A minibinder against a BLUF domain-containing protein from Erythrobacteraceae

Target sequence: MQGSRLHQLVYVSTAAKLDEGDIAAILATAQRRNESQEITGFLLYNGRNFLQLVEGDEARLLNLCARLANDPRHTGMVITSNIAIEERAYPDWTMNLIGWVDDVDTRMARISERIGDRLNNDVQRFVLNFAALN

Starting binder sequence: MIEIIADSEEEAKELAKEFFRYIKENGLSKYSFKFKAKKSDNLLDFTVTYKNKKGEEKEFPFQLFPYGDPKEGVAIIAHLFIGAVRREQ

Here is the predicted structure of the unmutated complex.
């Protein structure tokens, strides 16, 4: 039987009131879950909003989003991309938190370097538009 | 000019109106927008269509859950959309 298709999904959300340890806890939970479910990707957090790009089995990604939409640590979940892909863009990243720096020019350069040229143009532009916020 | 086309859920229509309230507040009323909204499975599907400054027709799709504060989702996606439109030539 042919398995589920590999998908790449992007979502954004607004962080609830989080304390200093909540981000680390969110990341640790995501890394454990993603490893067990063969999900790869990265996370951006700017102090207010999350952006996640995740890759894996489409059904598992949609179930993940449904569970996250009920997570009290964030609200306002929006899925902005869900596309079939032939291969993972970030196969070695269980969930990589890409660091956020205050200087926008430095931030854009670092995020662009870390994500590389591995995304289609529309997805990459959306990620970089998020990175340019504030 | 803003045109809203919603085939189903009244909640989708209200969220579309909320989205375009942000558009108006941020000075983008000179653009013509089409907004399509429908329900699929347990999600609300949206597509905003507009012409950018180069005259190219663009689509901006997104999906919201009908729970978990979808009005906050509209707020974040509207501001991302406004930023994207402003960055176009």
């Amino acid at each position: 039987m042919q398995g589920s298709r590999l998908h790449q999904l992007v979502y954004v959300s607004t962080a609830a009131k989080l304390d200093e340890g909540d981000i680390a806890a969110i990341l640790a939970t995501a890394q454990r879950r993603n490893e067990s479910q063969e999900i790869t990707g990265f996370l951006l957090y700017n102090g207010r909003n999350f952006l996640q790009l995740v890759e894996g089995d489409e059904a598992r990604l949609l179930n993940l989003c449904a569970r996250l939409a009920n997570d009290p640590r964030h609200t306002g979940m929006v899925i902005t991309s869900n596309i079939a892909i032939e291969e993972r863009a970030y196969p070695d990243w269980t969930m990589n938190l890409i660091g956020w720096v205050d200087d926008v020019d430095t931030r854009m350069a670092r995020i662009s370097e870390r994500i590389g040229d591995r995304l289609n143009n529309d997805v990459q532009r959306f990620v970089l538009n998020f990175a340019a916020l504030n | 000019m803003i045109e809203i086309i919603a085939d189903s859920e009244e909640e989708a229509k209200e969220l579309a109106k909320e989205f375009f309230r942000y558009i108006k507040e941020n000075g983008l009323s000179k653009y013509s927008f089409k907004f399509k909204a429908k329900k699929s499975d347990n999600l609300l599907d949206f597509t905003v269509t507009y012409k950018n400054k180069k005259g190219e027709e663009k689509e901006f799709p997104f999906q919201l859950f009908p729970y978990g504060d979808p009005k906050e989702g509209v707020a974040i996606i509207a501001h991302l959309f406004i930023g994207a439109v402003r960055r176009e030539q």

All structures and outcomes here are computed, and none comes from a binding measurement.

Candidate 1. The binder substitutions p.Ile76Met + p.Leu80Arg score far below the starting design, the first parent. In helix 2, Ile76 rests against target Val12 and Ser13, and Leu80 against target Val12, Phe126, Phe130 and Leu133. The candidate has no reliable placement. A charge probably suits this greasy patch poorly, though neither substitution is tested alone.

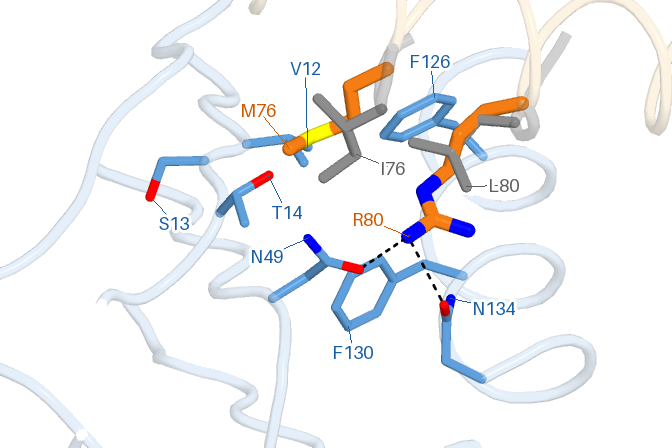
The sites of p.Ile76Met + p.Leu80Arg, with old side chains gray, new ones orange, and target residues including Val12, Phe126 and Phe130 blue. Throughout, dashed lines are the polar contacts of just the one model drawn; the discussion ignores those that don't recur across predictions.

Candidate 2. With p.Leu64Ala + p.Ile76Gln, predicted binding is much weaker. In strand 4, alanine only grazes target Val78, which leucine packs against. Gln76 keeps target Val12 and Ser13 and adds Asn49, while binder Ile77 loses target Phe126. Reduced hydrophobic burial is a plausible cause.

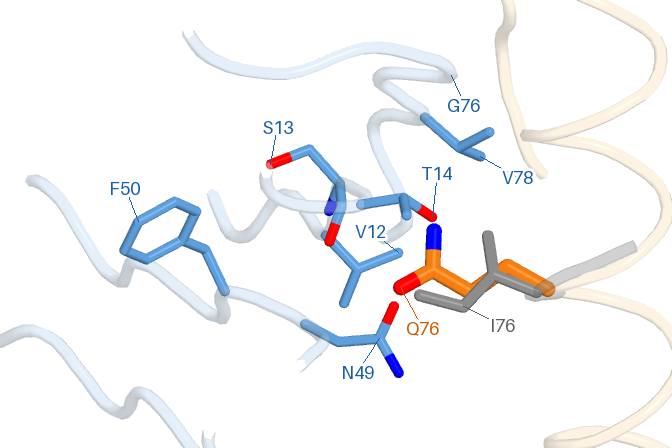
p.Ile76Gln among target Val12, Ser13 and Asn49.

Candidate 3. p.Gln63Leu ranks lower than the parent. This strand 4 position keeps its backbone hydrogen bond to target Ile79 and gains packing there. Binder Gly68 loses its backbone bond to target Gly76, while binder Phe65 and Asp69 gain bonds to target Met77 and Thr75, respectively. These exchanges do not clearly explain the drop.

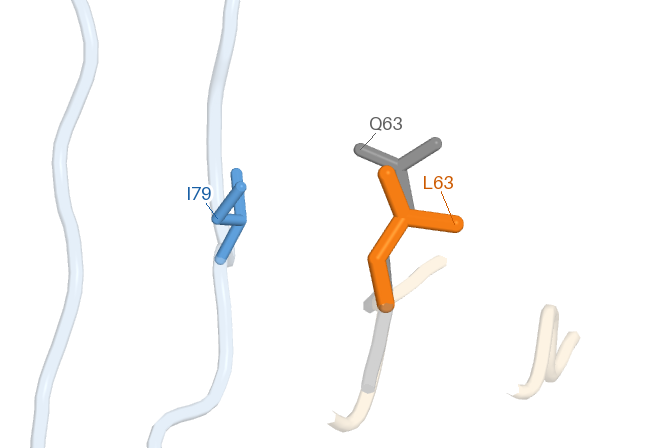
p.Gln63Leu beside target Ile79.

Candidate 4. p.Gln63Leu + p.Ala84Gln scores above the parent and replaces it. Leu63 again lies against target Ile79, with the same exchange of backbone bonds. Comparison with candidate 3 credits Gln84 in helix 2, at least alongside Leu63. Yet glutamine, like alanine, only brushes target Asn129, so its contacts leave the gain unexplained.

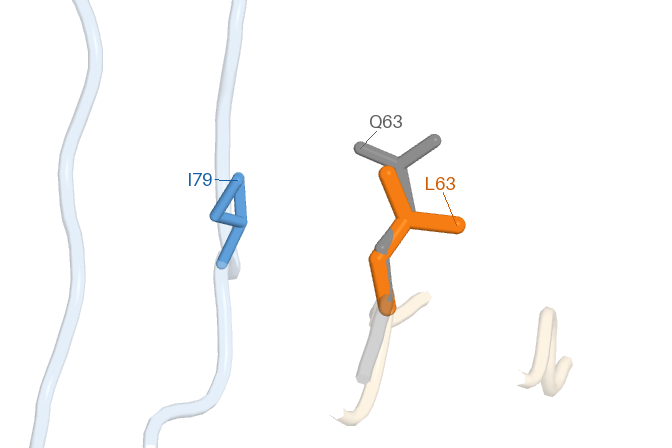
The p.Gln63Leu half of the pair, with target Ile79.

Candidate 5. p.Glu72Tyr + p.Leu80Val is predicted to diminish binding sharply. In the parent's helix 2, Glu72 forms a salt bridge with target Arg48, and Leu80 meets target Phe126, Asn129, Phe130 and Leu133. No dependable complex emerges, perhaps because tyrosine removes the charge, valine shortens the reach, or both.

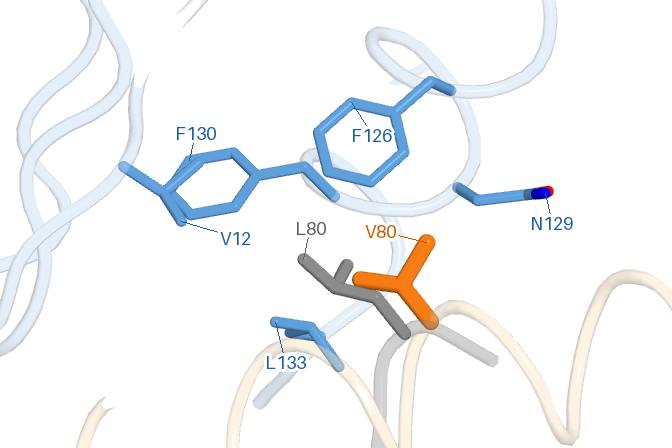
p.Leu80Val facing target Phe126, Phe130 and Leu133.

Candidate 6. p.Tyr67Phe + p.Gln84Asp is far inferior by the score. Binder loop residue 67 keeps target Ala69 and adds Asn70, and Asp84 gains a salt bridge to target Arg125. However, binder Ile77 loses target Phe126 and binder Leu80 loses target Leu133, hydrophobic losses that may outweigh the new charge pair.

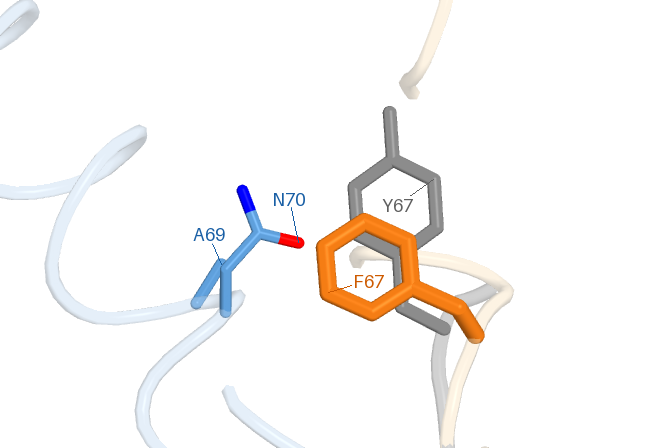
p.Tyr67Phe near target Ala69 and Asn70.

Candidate 7. p.Leu64Tyr + p.Glu72Ile ranks far lower, and its position on the target is uncertain. Binder Leu64 only skims target Met77 and Val78, but tyrosine may be too bulky there. Isoleucine, meanwhile, cannot reproduce the salt bridge from Glu72 to target Arg48. Either could be responsible.

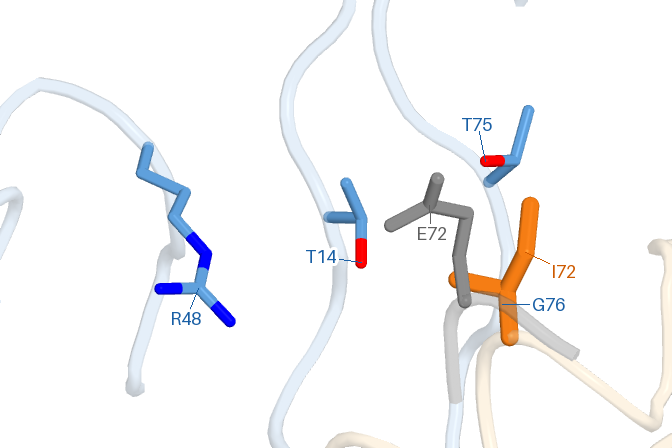
p.Glu72Ile with target Thr14, Arg48 and Thr75.

Candidate 8. Predicted binding is far weaker for p.Leu80Ser + p.Arg87Ser, which has no convincing bound arrangement. The parent's Leu80 covers the target's hydrophobic patch, and its Arg87 hydrogen-bonds to target Asn129. Small, polar serine seems ill equipped for either job on helix 2.

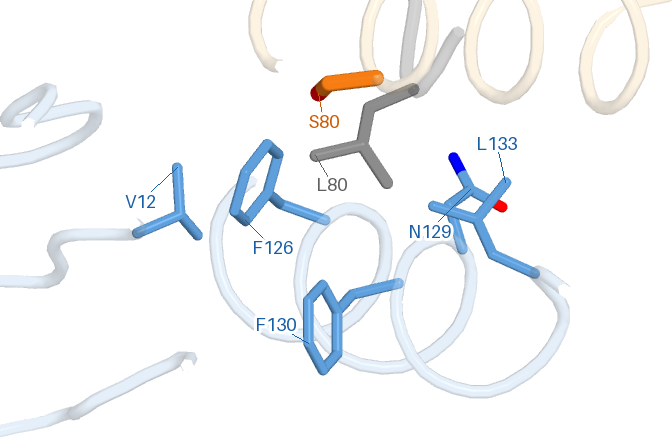
p.Leu80Ser opposite target Phe126, Asn129 and Phe130.

Candidate 9. p.Ile76Leu scores about level with the parent and is not kept. Leucine retains target Val12 and Asn49 and adds Ser13, while binder Leu80 loses target Asn129. Position 76 apparently accepts a different aliphatic shape of the same size.

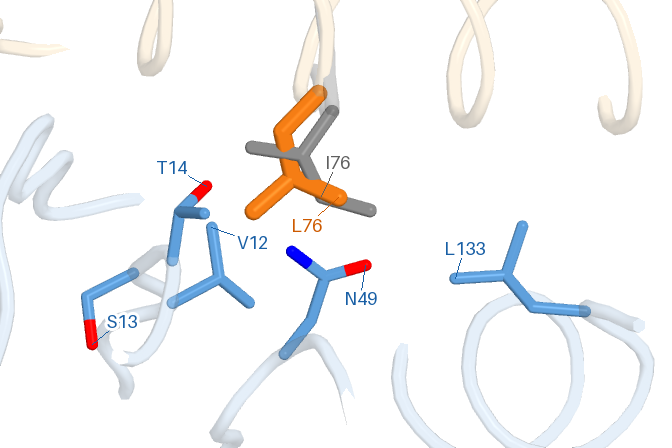
p.Ile76Leu against target Val12, Ser13 and Asn49.

Candidate 10. p.Leu64Val + p.Gly68Thr scores far below the parent and cannot be placed reliably. Both original residues make only glancing contact, Leu64 with target Met77 and Val78, and Gly68 with target Thr75. Lost contacts therefore explain little, though the binder loop may need glycine's backbone freedom.

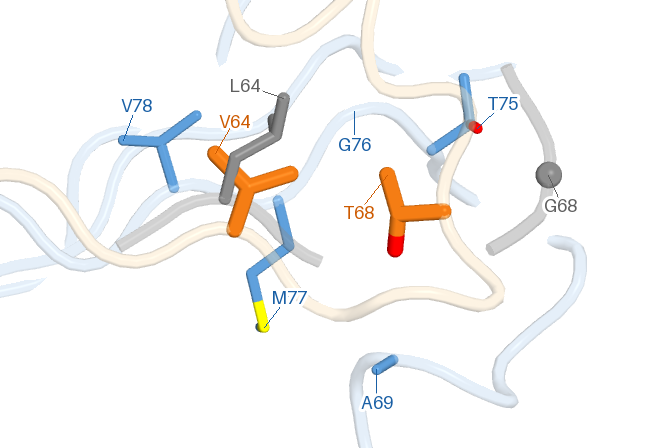
p.Leu64Val + p.Gly68Thr along target Thr75, Gly76, Met77 and Val78.

Candidate 11. p.Leu63Glu + p.Asp69Asn is predicted to diminish binding greatly, leaving no trustworthy pose. The parent's Leu63 and Asp69 make backbone hydrogen bonds with target Ile79 and Thr75, respectively. Such bonds could in principle survive, so the cost may come from adding charge beside target Ile79 or removing it from the binder loop.

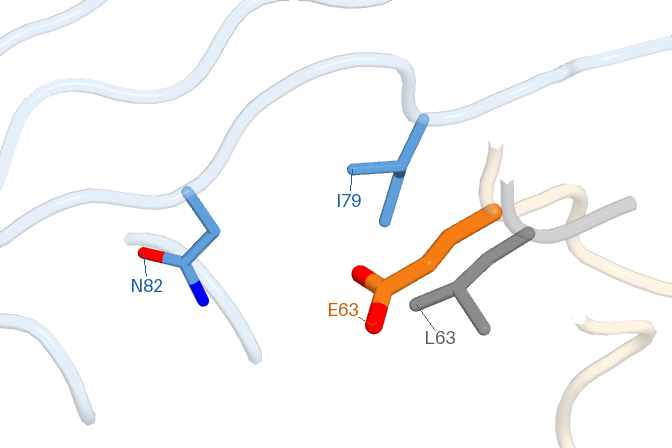
p.Leu63Glu overlaid on the parent's pose, with target Ile79 and Asn82.

Candidate 12. p.Phe65Asp ranks far lower. The strand 4 ring nestles among target Cys65, Ala69, Met77 and Ile79, and its backbone bonds to that methionine. With aspartate no reliable complex is predicted, probably because a short, charged group cannot fill this nonpolar site and is costly to strip of water.

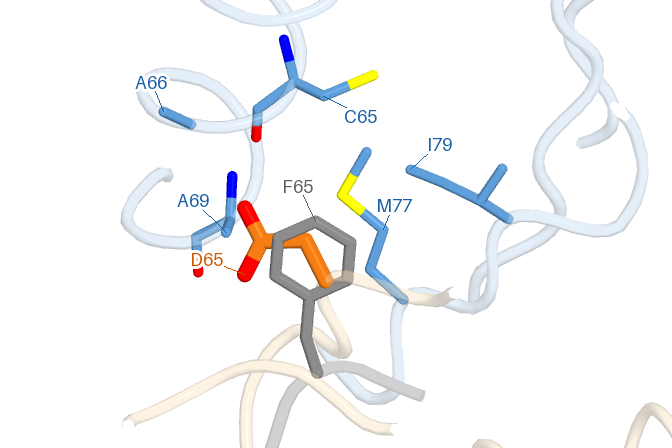
p.Phe65Asp overlaid on the parent's pose, amid target Cys65, Ala69, Met77 and Ile79.

Candidate 13. By the score, p.Leu80Thr is much inferior. Threonine still meets target Phe126 and Asn129 but loses Phe130 and Leu133, and new contacts from binder Leu64, Ile76 and Gln84 do not compensate. This lone substitution suggests that leucine's nonpolar reach matters, consistent with candidates 1, 5 and 8.

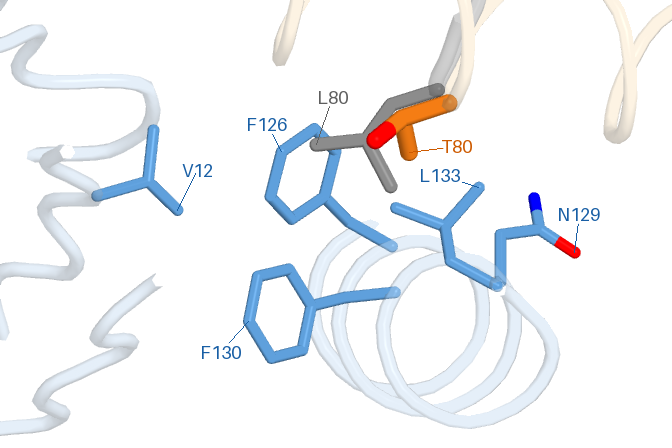
p.Leu80Thr with target Phe126, Asn129, Phe130 and Leu133.

Candidate 14. p.Phe62Tyr makes predicted binding much weaker. Phe62 in strand 4 leans on target Val78, and the tyrosine version has no well-defined placement. Only a hydroxyl is added, suggesting that the site lacks room or a hydrogen-bond partner for it.

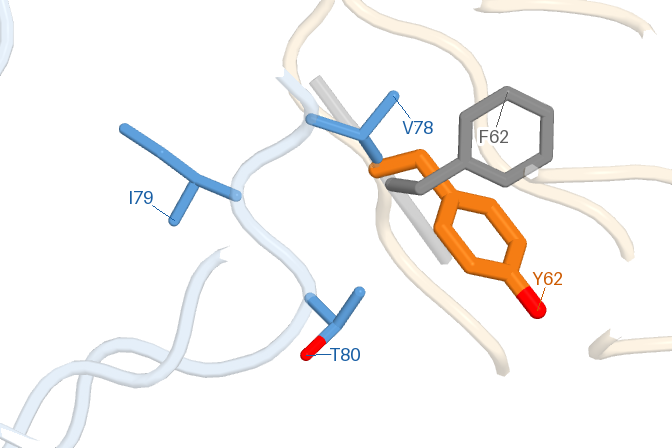
p.Phe62Tyr beside target Val78, Ile79 and Thr80.

Candidate 15. p.Leu64Ile + p.Glu72Lys scores far below the parent. Ile64 sits more firmly on target Val78, whereas Lys72 keeps target Thr14 but loses Thr75 and the Arg48 salt bridge. Charge reversal near arginine is the likelier cause, although Glu72 is never changed alone.

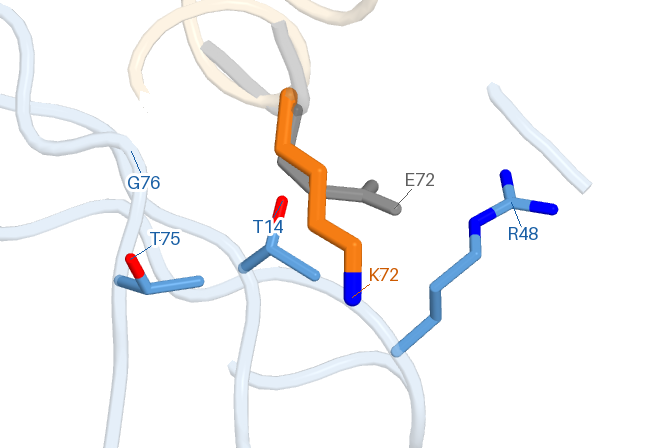
p.Glu72Lys near target Thr14, Arg48 and Thr75.

Candidate 16. p.Asp69Gln ranks far lower, with no credible pose. Binder Asp69 makes a backbone hydrogen bond to target Thr75, which alone does not explain the sensitivity. Since candidate 11 also puts an amide here, the carboxylate may help organize the loop leading into helix 2.

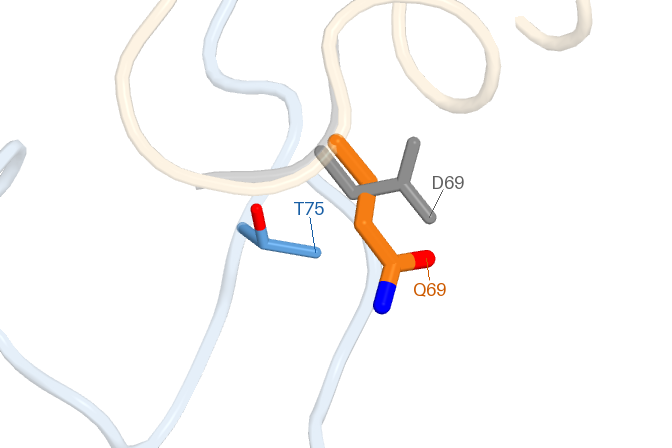
p.Asp69Gln next to target Thr75.

Candidate 17. p.Gly83Ile is predicted to boost binding and is carried forward. Glycine has no lasting contact with the target, whereas isoleucine reaches target Asn129 and Leu133. One turn beyond binder Leu80, it plausibly extends the hydrophobic face, and replacing glycine may also steady helix 2.

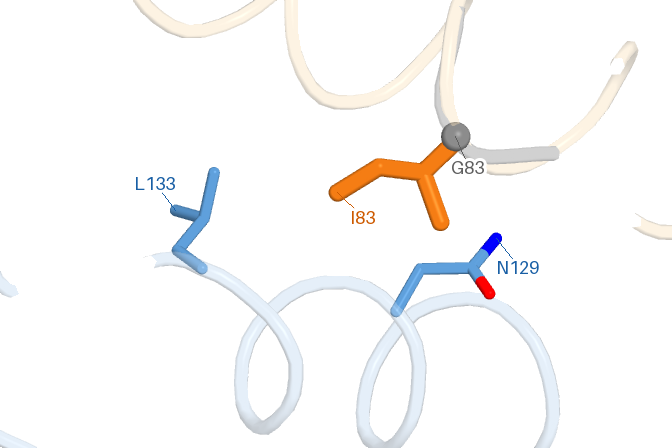
p.Gly83Ile facing target Asn129 and Leu133.

Candidate 18. p.Pro66Met + p.Tyr67Lys ranks higher and becomes the parent. Binder loop position 66 has no consistent target contact either way. Tyr67's packing on target Ala69 gives way to a lysine that lies against target Asn70 and hydrogen-bonds to it. Binder Lys58 gains a salt bridge to target Asp122, and binder Phe62 adds target Thr80 and Phe126, while binder Phe65 and Ile77 lose target Cys65 and Phe126, respectively. The new bonds or the removal of proline's constraint could each contribute.

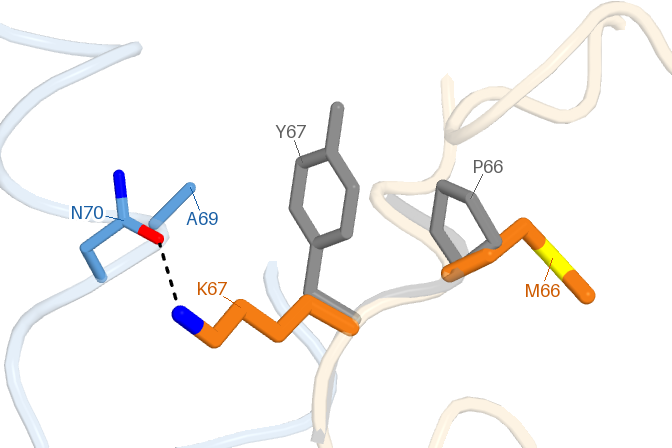
p.Pro66Met + p.Tyr67Lys with target Ala69 and Asn70.

Candidate 19. With p.Lys17Arg, predicted binding is essentially unchanged, and the parent stays. Neither side chain engages the target from helix 1, and the positive charge is conserved.

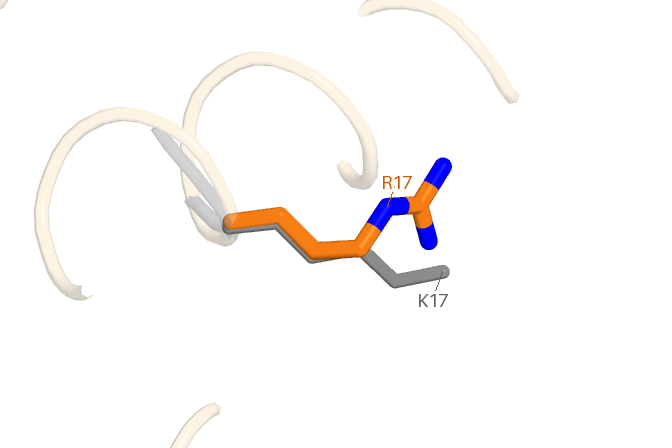
p.Lys17Arg, with no target residue near enough to draw.

The best design is candidate 18, which scores far above the start and carries p.Gln63Leu + p.Pro66Met + p.Tyr67Lys + p.Gly83Ile + p.Ala84Gln.

Final binder sequence: MIEIIADSEEEAKELAKEFFRYIKENGLSKYSFKFKAKKSDNLLDFTVTYKNKKGEEKEFPFLLFMKGDPKEGVAIIAHLFIIQVRREQ

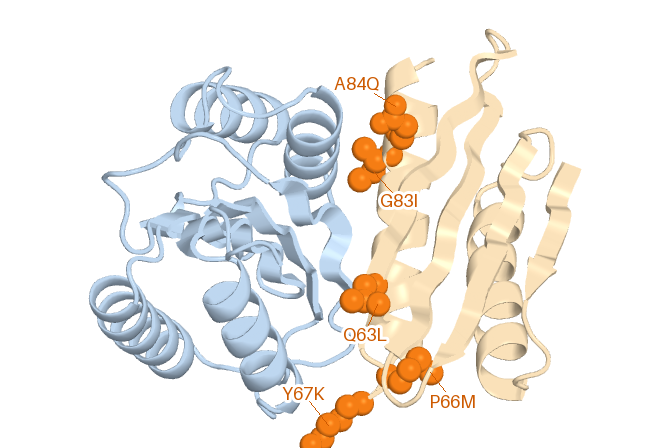
The final complex, with the target pale blue, the binder pale orange and side chains that differ from the start as orange spheres.

The predictions favor a binder that pairs a strand with the target backbone at Met77 and Ile79 and lays a hydrophobic helix alongside. On the strand, they favor phenylalanine at 62, against target Val78, Thr80 and Phe126, and at 65, against target Ala69, Met77 and Ile79. On the helix, they favor isoleucine or leucine at 76 by target Val12, leucine at 80 by target Phe130 and Leu133, and isoleucine at 83 by target Asn129, Ala132 and Leu133.

Around this core, the best model pairs binder Glu72 with target Arg48, binder Lys58 with target Asp122, binder Lys67 with target Asn70, and binder Gln84 and Arg87 with target Asn129, though most of these are not tested singly. The predictions also favor keeping binder Asp69 and, less certainly, Leu64 and Gly68, and they support Leu63 together with Gln84 rather than alone. They disfavor a shorter or polar residue at binder position 80, aspartate at 65, a ring hydroxyl at 62 and, probably, loss of the acid at 72.